# Substitutions in a minibinder against an mRNA interferase

The target was the mRNA interferase of Curtobacterium sp. Leaf261.

Target sequence: MVIRRGDVHWARLTQTDGLVKRRPVLVVQADRFNRSRIGSVLVVPLTSNTAAGEYPGNVFVPSSVSGLARDSVVTTPEVRSLQRHEVDERIAELPLSLVRDVDRGLRLVLGL

Starting binder sequence: DLRELLRRRGLYFKIRVYIGGRPLRVTAYLDKNDRIRLYFRVPLRDGGVRVVNRSEFSDEEIERIIEAIIREIRRRR

Backbone model:
Amino acid sequence: MVIRRGDVHWARLTQTDGLVKRRPVLVVQADRFNRSRIGSVLVVPLTSNTAAGEYPGNVFVPSSVSGLARDSVVTTPEVRSLQRHEVDERIAELPLSLVRDVDRGLRLVLGL
Amino acid sequence: DLRELLRRRGLYFKIRVYIGGRPLRVTAYLDKNDRIRLYFRVPLRDGGVRVVNRSEFSDEEIERIIEAIIREIRRRR
């Protein structure tokens, strides 16, 4: 399975209660790391709670673009490090304009 | 037709419009049934934004928003 920055994948995320849920994530790790032997992948989850678009740095993604059943929001503060085996099938490649919006959101929330 | 314009632009378009002198950020897109959808954010005085539903706008306001979107899509390149 090829993992590329800007792609949306299903992934297995451990919640605060210890339960694992299958959720969509956006790969935000740079491709030179994705092509390396590093065992981890940096991702940001998407939520179907579209009111989350109120939060600074979050990015609204229409379902027709994400390939998901519902409209969603990329939750940029929720950066996660997953093992490669926790990243499942690719759903879609986001358009570059939305990836650039996510880049701006990440810079904002990370203070860069 | 807005649907055809959205198909040419890759199924979504983001725009800032003014309704009643207030800025409104709109994402216009096609859903999986090829129906036009609008996602609204309203800037607040404190610098934040609020996501608002279509129901907060009159039919006349929606028509003006759609017309503004069409004008801006046609104007860009």

All structures and effects on binding described here came from computation, not from experiment.

1. The first candidate, Y39W in the binder's third strand, ranked far lower than the starting design. The tyrosine had hydrogen-bonded to the backbone of target T50 and rested against target T50 and F60. With tryptophan, the binder could not be placed reliably on the target. The missing hydroxyl and the bulkier ring were both plausible causes, and Y39 stayed.

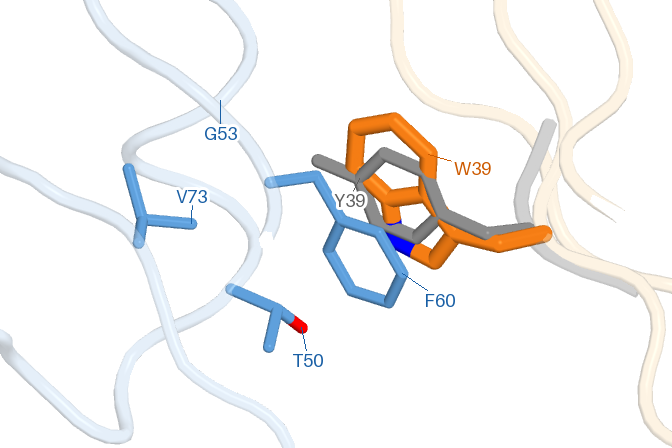
Y39W beside target T50, G53, F60 and V73, with the old side chain in gray, the new one in orange and target residues in blue. In every panel, a dashed line is a polar contact in that particular model; some don't hold up in repeat predictions, and the text doesn't count them.

2. Y12F, in the first strand, was predicted to be beneficial and gave the best design so far. Phenylalanine kept the tyrosine's packing against target V65, P95 and L98 but gave up its hydrogen bond to target S97. On such a nonpolar patch, that bond may not have repaid the cost of stripping water from the hydroxyl.

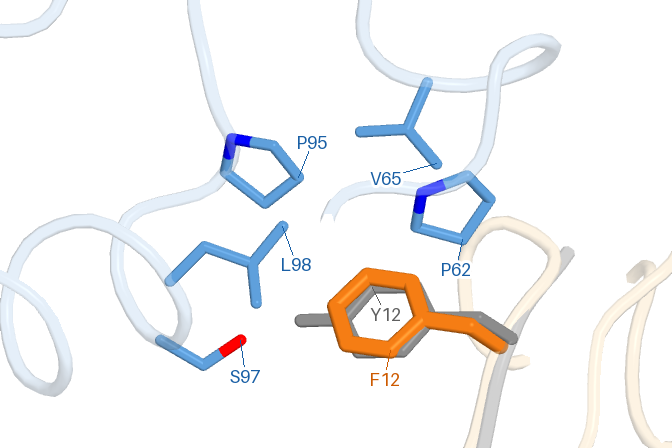
Y12F with target P62, V65, P95, S97 and L98.

3. With V49Y and R50K in the fourth strand, the next candidate was predicted to bind better, and both substitutions were carried forward. Y49 lay against target E54, as the valine had, and added a hydrogen bond between their backbones. Binder position 50 only grazed E54 with either residue. The new bond may have anchored the strand more firmly, although neither substitution was tested alone.

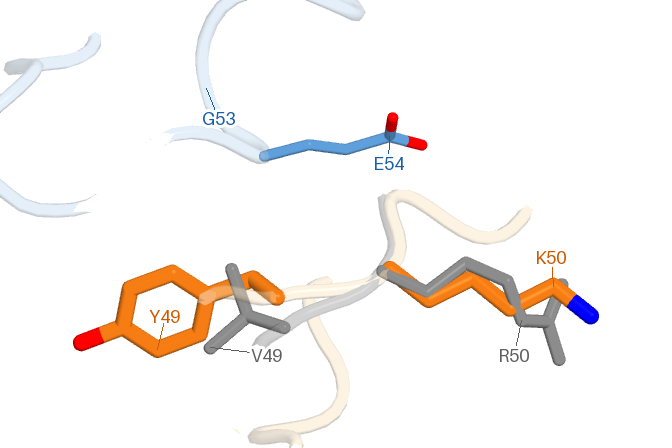
V49Y and R50K with target G53 and E54.

4. Combining F12S, R41W, Y49F and K50Q was predicted to be severely damaging. Beforehand, F12 had covered the target's nonpolar patch, R41 in the third strand had hydrogen-bonded to the backbone of target G53, and Y49 and, marginally, K50 had met target E54. Afterwards, no dependable model of the complex emerged. Replacing an aromatic ring with a small, polar serine was one likely cost, but the effects could not be separated.

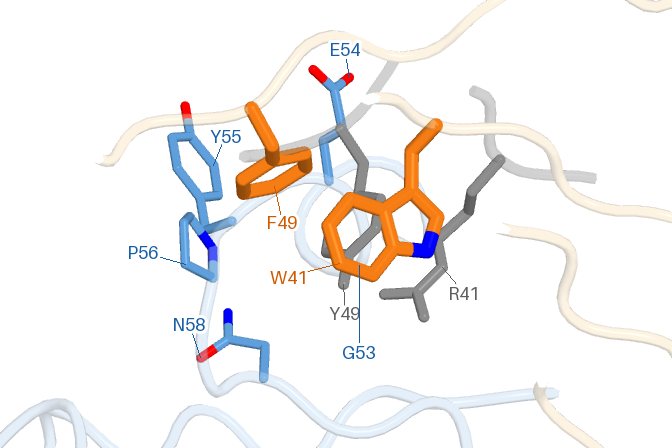
Y49F and R41W with target G53, E54, Y55, P56 and N58.

5. K14T, in the first strand, ranked lower than the best design so far. The lysine had formed a salt bridge with target D101, whereas the short, uncharged threonine made no lasting contact. Binder R41 also lost its hydrogen bond to the backbone of target G53. The result suggested that position 14 needed reach and a positive charge.

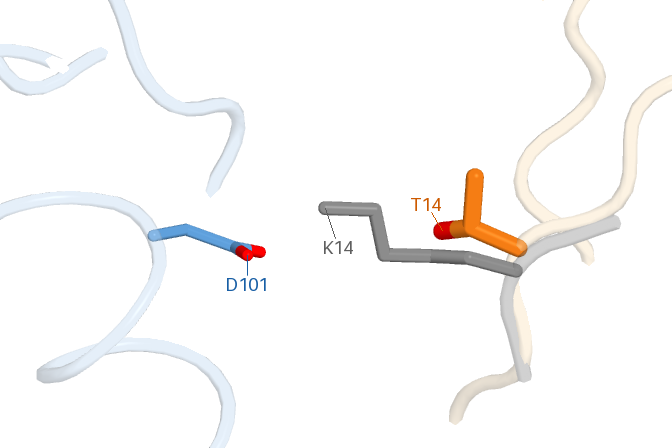
K14T with target D101.

6. At the same position, K14V was predicted to be strongly deleterious. The salt bridge to target D101 again disappeared. Elsewhere, binder F12 gained packing against target P62, while binder K32 and Y49 lost theirs against target S64 and E54, respectively. Losing the charge pair probably hurt both candidates at position 14, and these wider shifts may explain why valine fared worse.

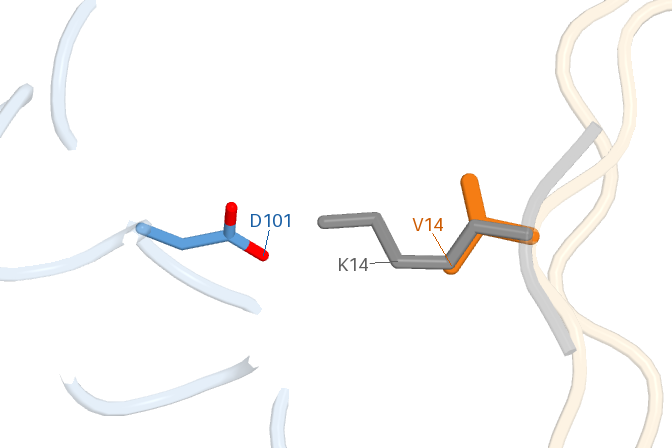
K14V with target D101.

7. A candidate carrying F12Y and Y49L was predicted to bind far worse. The restored tyrosine hydrogen-bonded to target S97 and the backbone of L98, and still lay against P95 and L98, but no longer against V65. Leucine kept contact with target E54 without the backbone hydrogen bond. The added polar bonds apparently did not make up for what was lost, though each substitution's share was unknown.

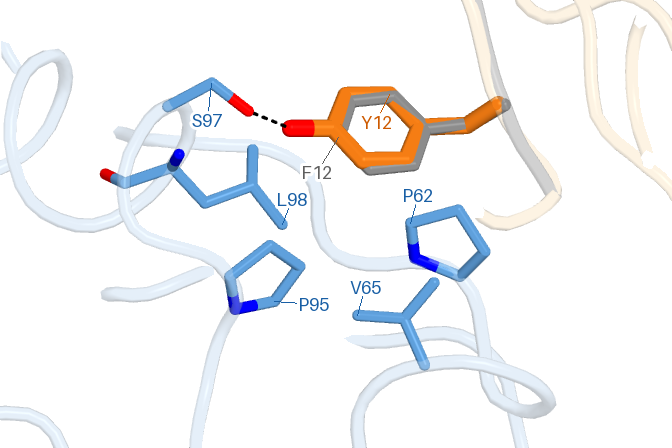
F12Y with target P62, V65, P95, S97 and L98.

8. Y18V, further along the first strand, was predicted to be neutral and was not kept. Neither residue made a consistent contact with the target, which probably explained why the ring could be spared.

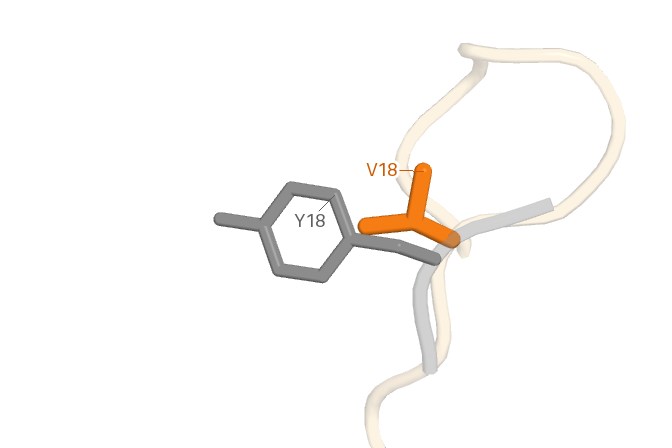
Y18V, with no target residue near enough to draw.

9. Together, L11Q, L30F, K32S and R41Q ranked far lower. In the binder's loops, L11 had leaned on target S64, while K32 had lain along target S63 and S64 and hydrogen-bonded to the backbone of L68. Q11 merely brushed target S64 and V65, and S32 hardly reached S63. By contrast, F30 in the second strand kept its backbone bond to target S64, and Q41 still bonded to the backbone of target G53. This pointed to the loop substitutions, without isolating either.

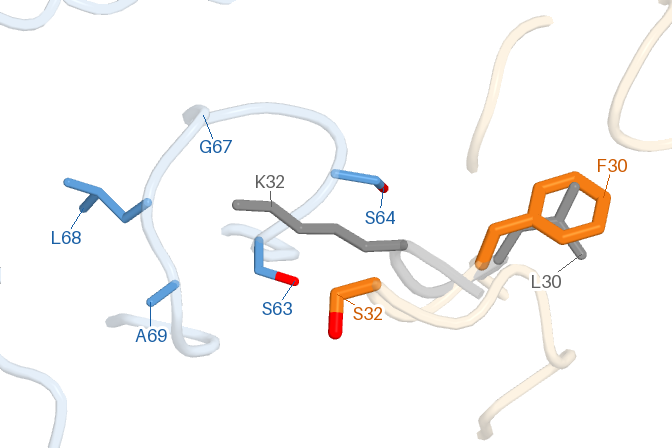
K32S and L30F with target S63, S64, G67, L68 and A69.

10. The combination of F12H, G20N, R41Q and P43I was predicted to be deleterious. Histidine packed against target P95 and L98 and hydrogen-bonded to S97, but lost contact with V65. Q41 preserved the bond to target G53, and binder positions 20 and 43 had no stable contacts before or after. Binder V51 also lost its backbone bond to target E54. A more polar ring may have suited the nonpolar patch less well, though other changes could have contributed.

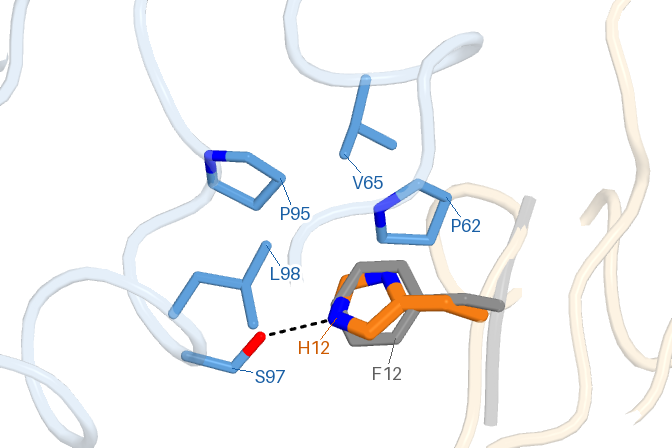
F12H with target P62, V65, P95, S97 and L98.

11. L11I, K14M, D31A and G48D gave a candidate predicted to bind much worse, with no trustworthy placement on the target. L11 had packed against target S64, K14 had paired with target D101, and D31 and G48 had lightly touched the target, at S64 and at E54 and P56 respectively. Methionine could not form the salt bridge, and an aspartate near E54 might have been repelled, but neither explanation was tested separately.

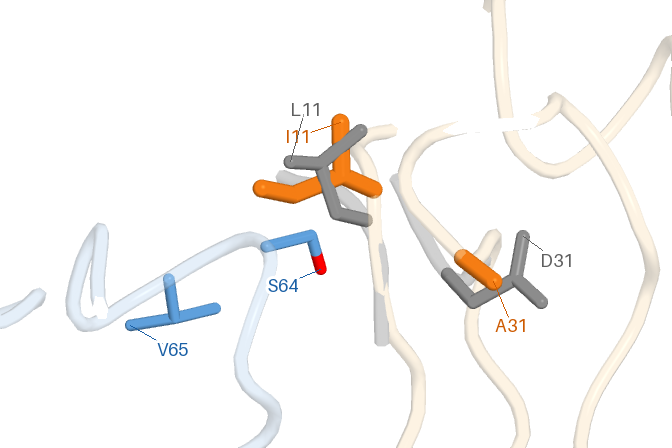
L11I and D31A with target S64 and V65.

12. V42L, in the third strand, was predicted to be tolerated but brought no gain, so valine stayed. The substitution exchanged similar nonpolar side chains, neither of which engaged the target steadily.

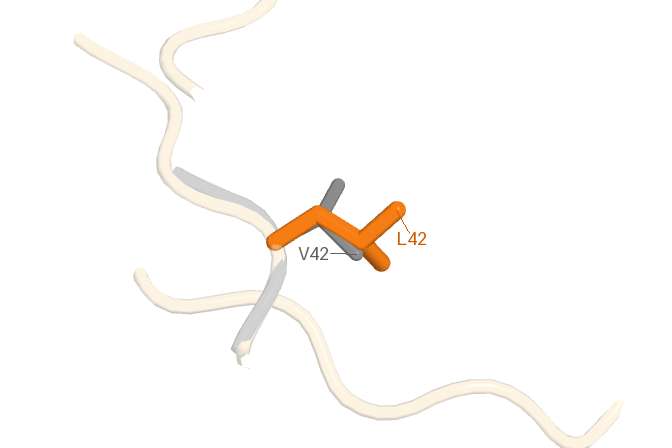
V42L, with no target residue within drawing range.

13. The set D34G, F40I, S58T and R74L was predicted to be advantageous, and this candidate became the best design so far. Positions 34 and 40 lay in the binder's third strand, 58 in a loop and 74 in the second helix. None held a contact with the target before or after, and binder V51 lost its packing against target A51. The contacts therefore did not explain the gain. An effect on the binder's own fold was possible, but no single substitution could be credited.

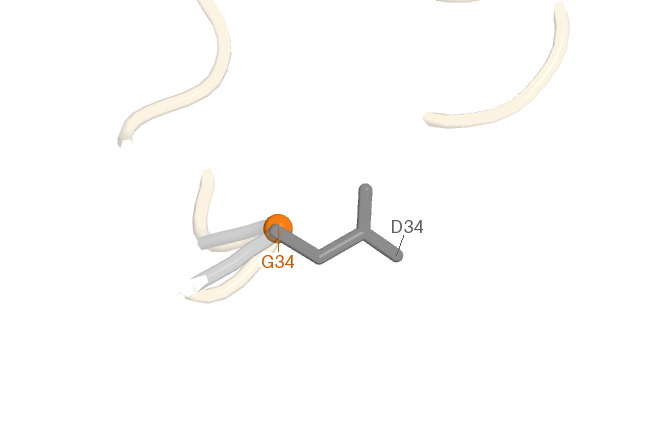
D34G, with no target residue close enough to show.

14. R16N and R37K, in the first and third strands, ranked about level with the best design so far and were dropped. Neither position had a persistent target partner, so the charge at 16, unlike that at 14, seemed dispensable.

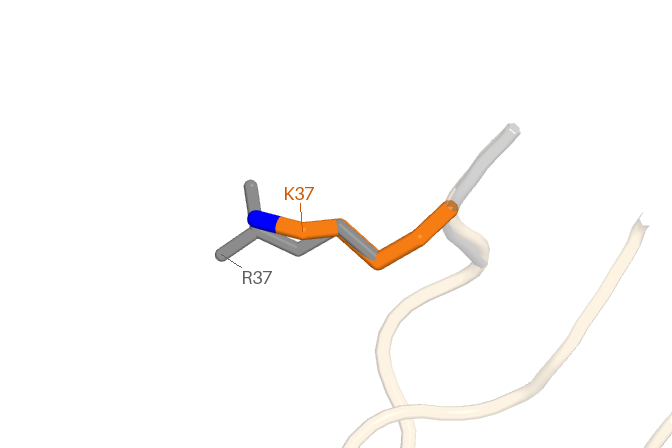
R37K, with no target residue near enough to draw.

15. The loop substitution V52L was predicted to be neutral and was not adopted. Although next to binder V51, which met target E54, position 52 made no regular contact with either side chain.

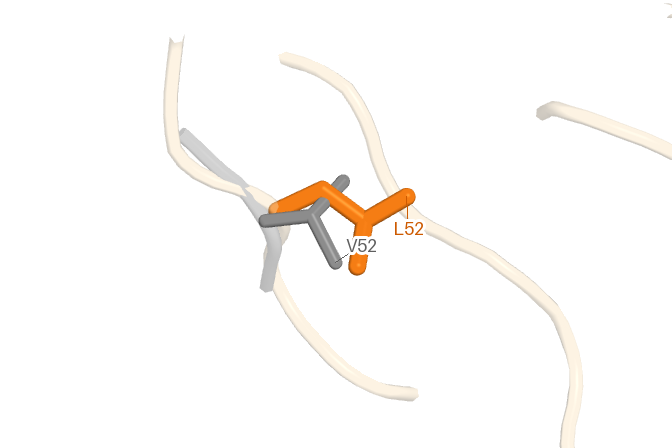
V52L, with no target residue within drawing range.

16. With F13W in the first strand, the candidate was predicted to bind worse. Neither ring contacted the target consistently, yet binder L11 and K32 both lost their packing against target S64. The larger tryptophan may have displaced those loops indirectly, and F13 was retained.

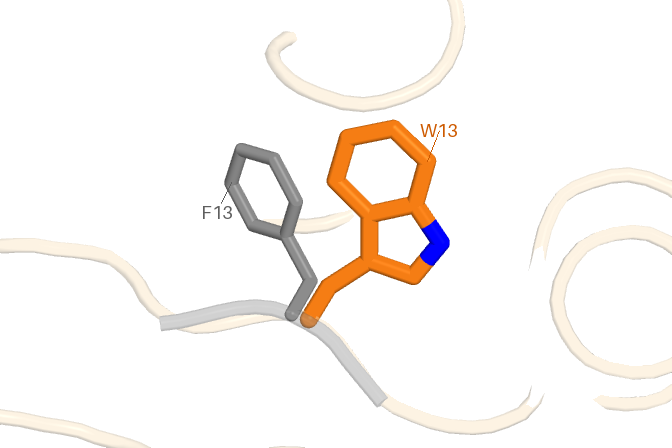
F13W, with no target residue close enough to show.

17. R25N, in the second strand, left the ranking essentially unchanged and was set aside. Neither arginine nor asparagine had a stable target contact, so there was apparently little to lose.

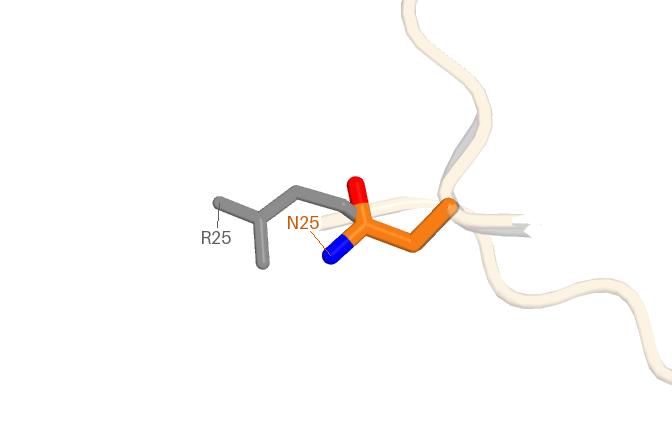
R25N, with no target residue near enough to draw.

18. Pairing V52L with R77Q, at the binder's C-terminus, was predicted to be tolerated without benefit. Both positions remained free of lasting target contacts, and neither substitution was carried forward.

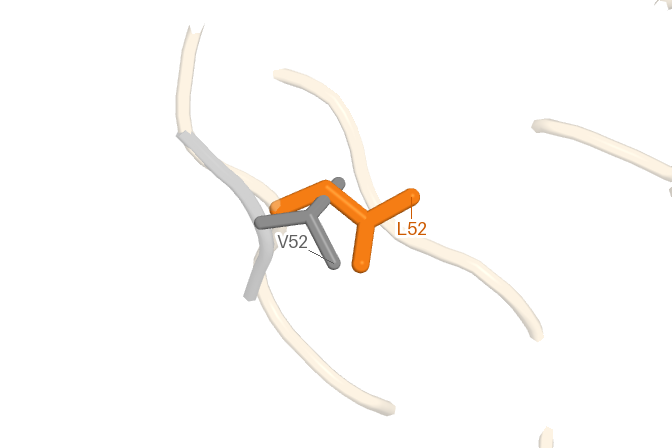
V52L, with no target residue close enough to show.

19. R8Q in the first helix and P43H in the third strand were together predicted to be neutral, and were not kept. Neither position engaged the target steadily. Binder V51 regained its packing against target A51, which suggested that this contact mattered little.

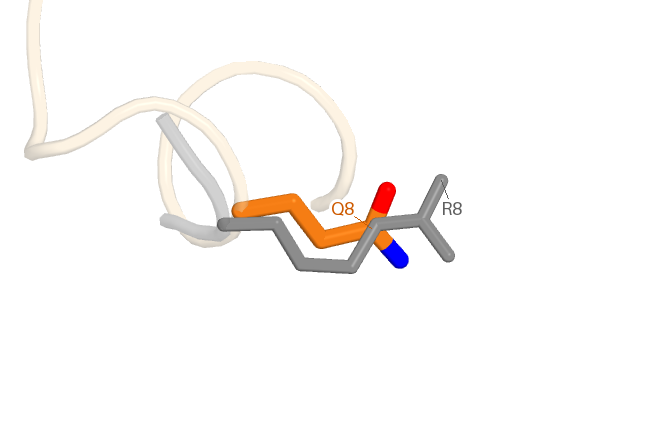
R8Q, with no target residue within drawing range.

The best design overall was candidate 13, which carried Y12F, D34G, F40I, V49Y, R50K, S58T and R74L. It ranked far higher than the starting design, and its interface was predicted with confidence.

Final binder sequence: DLRELLRRRGLFFKIRVYIGGRPLRVTAYLDKNGRIRLYIRVPLRDGGYKVVNRSEFTDEEIERIIEAIIREILRRR

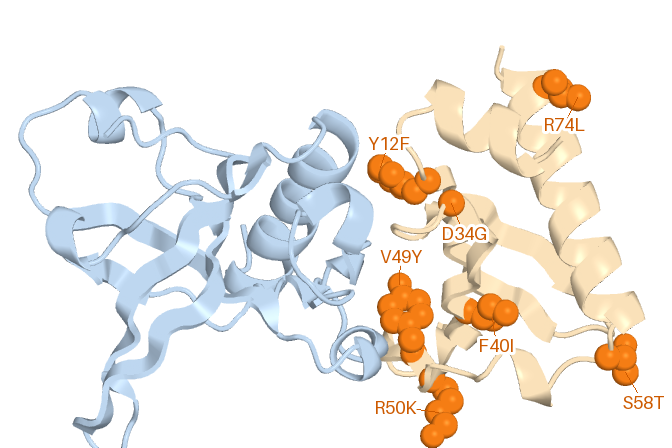
The whole final complex, with the target in pale blue, the binder in pale orange and the side chains that differ from the start as orange spheres.

On this target, the predictions favored aromatic rings over two largely nonpolar areas. Against target V65, P95 and L98, phenylalanine at binder position 12 did better than tyrosine, and candidates that included histidine or serine there ranked lower. Around target F60, the binder used T27, Y29 and Y39, with the tyrosines also hydrogen-bonding to target D71 and the T50 backbone, respectively. Tyrosine was strongly preferred to tryptophan at 39, while 27 and 29 were never varied.

Around these rings, the favored designs had a long, positive side chain at 14 to pair with target D101. They held the target's S63–L68 stretch through L11, the L30 backbone and K32, and target G53 and E54 through R41 and the packing and backbone bonds of Y49 and V51. Most substitutions outside these contacts were tolerated. The predictions argued against removing the charge at 14, placing tryptophan at 13 or 39 and, less certainly, shortening K32 or giving up nonpolar packing at 12 for extra hydrogen bonds.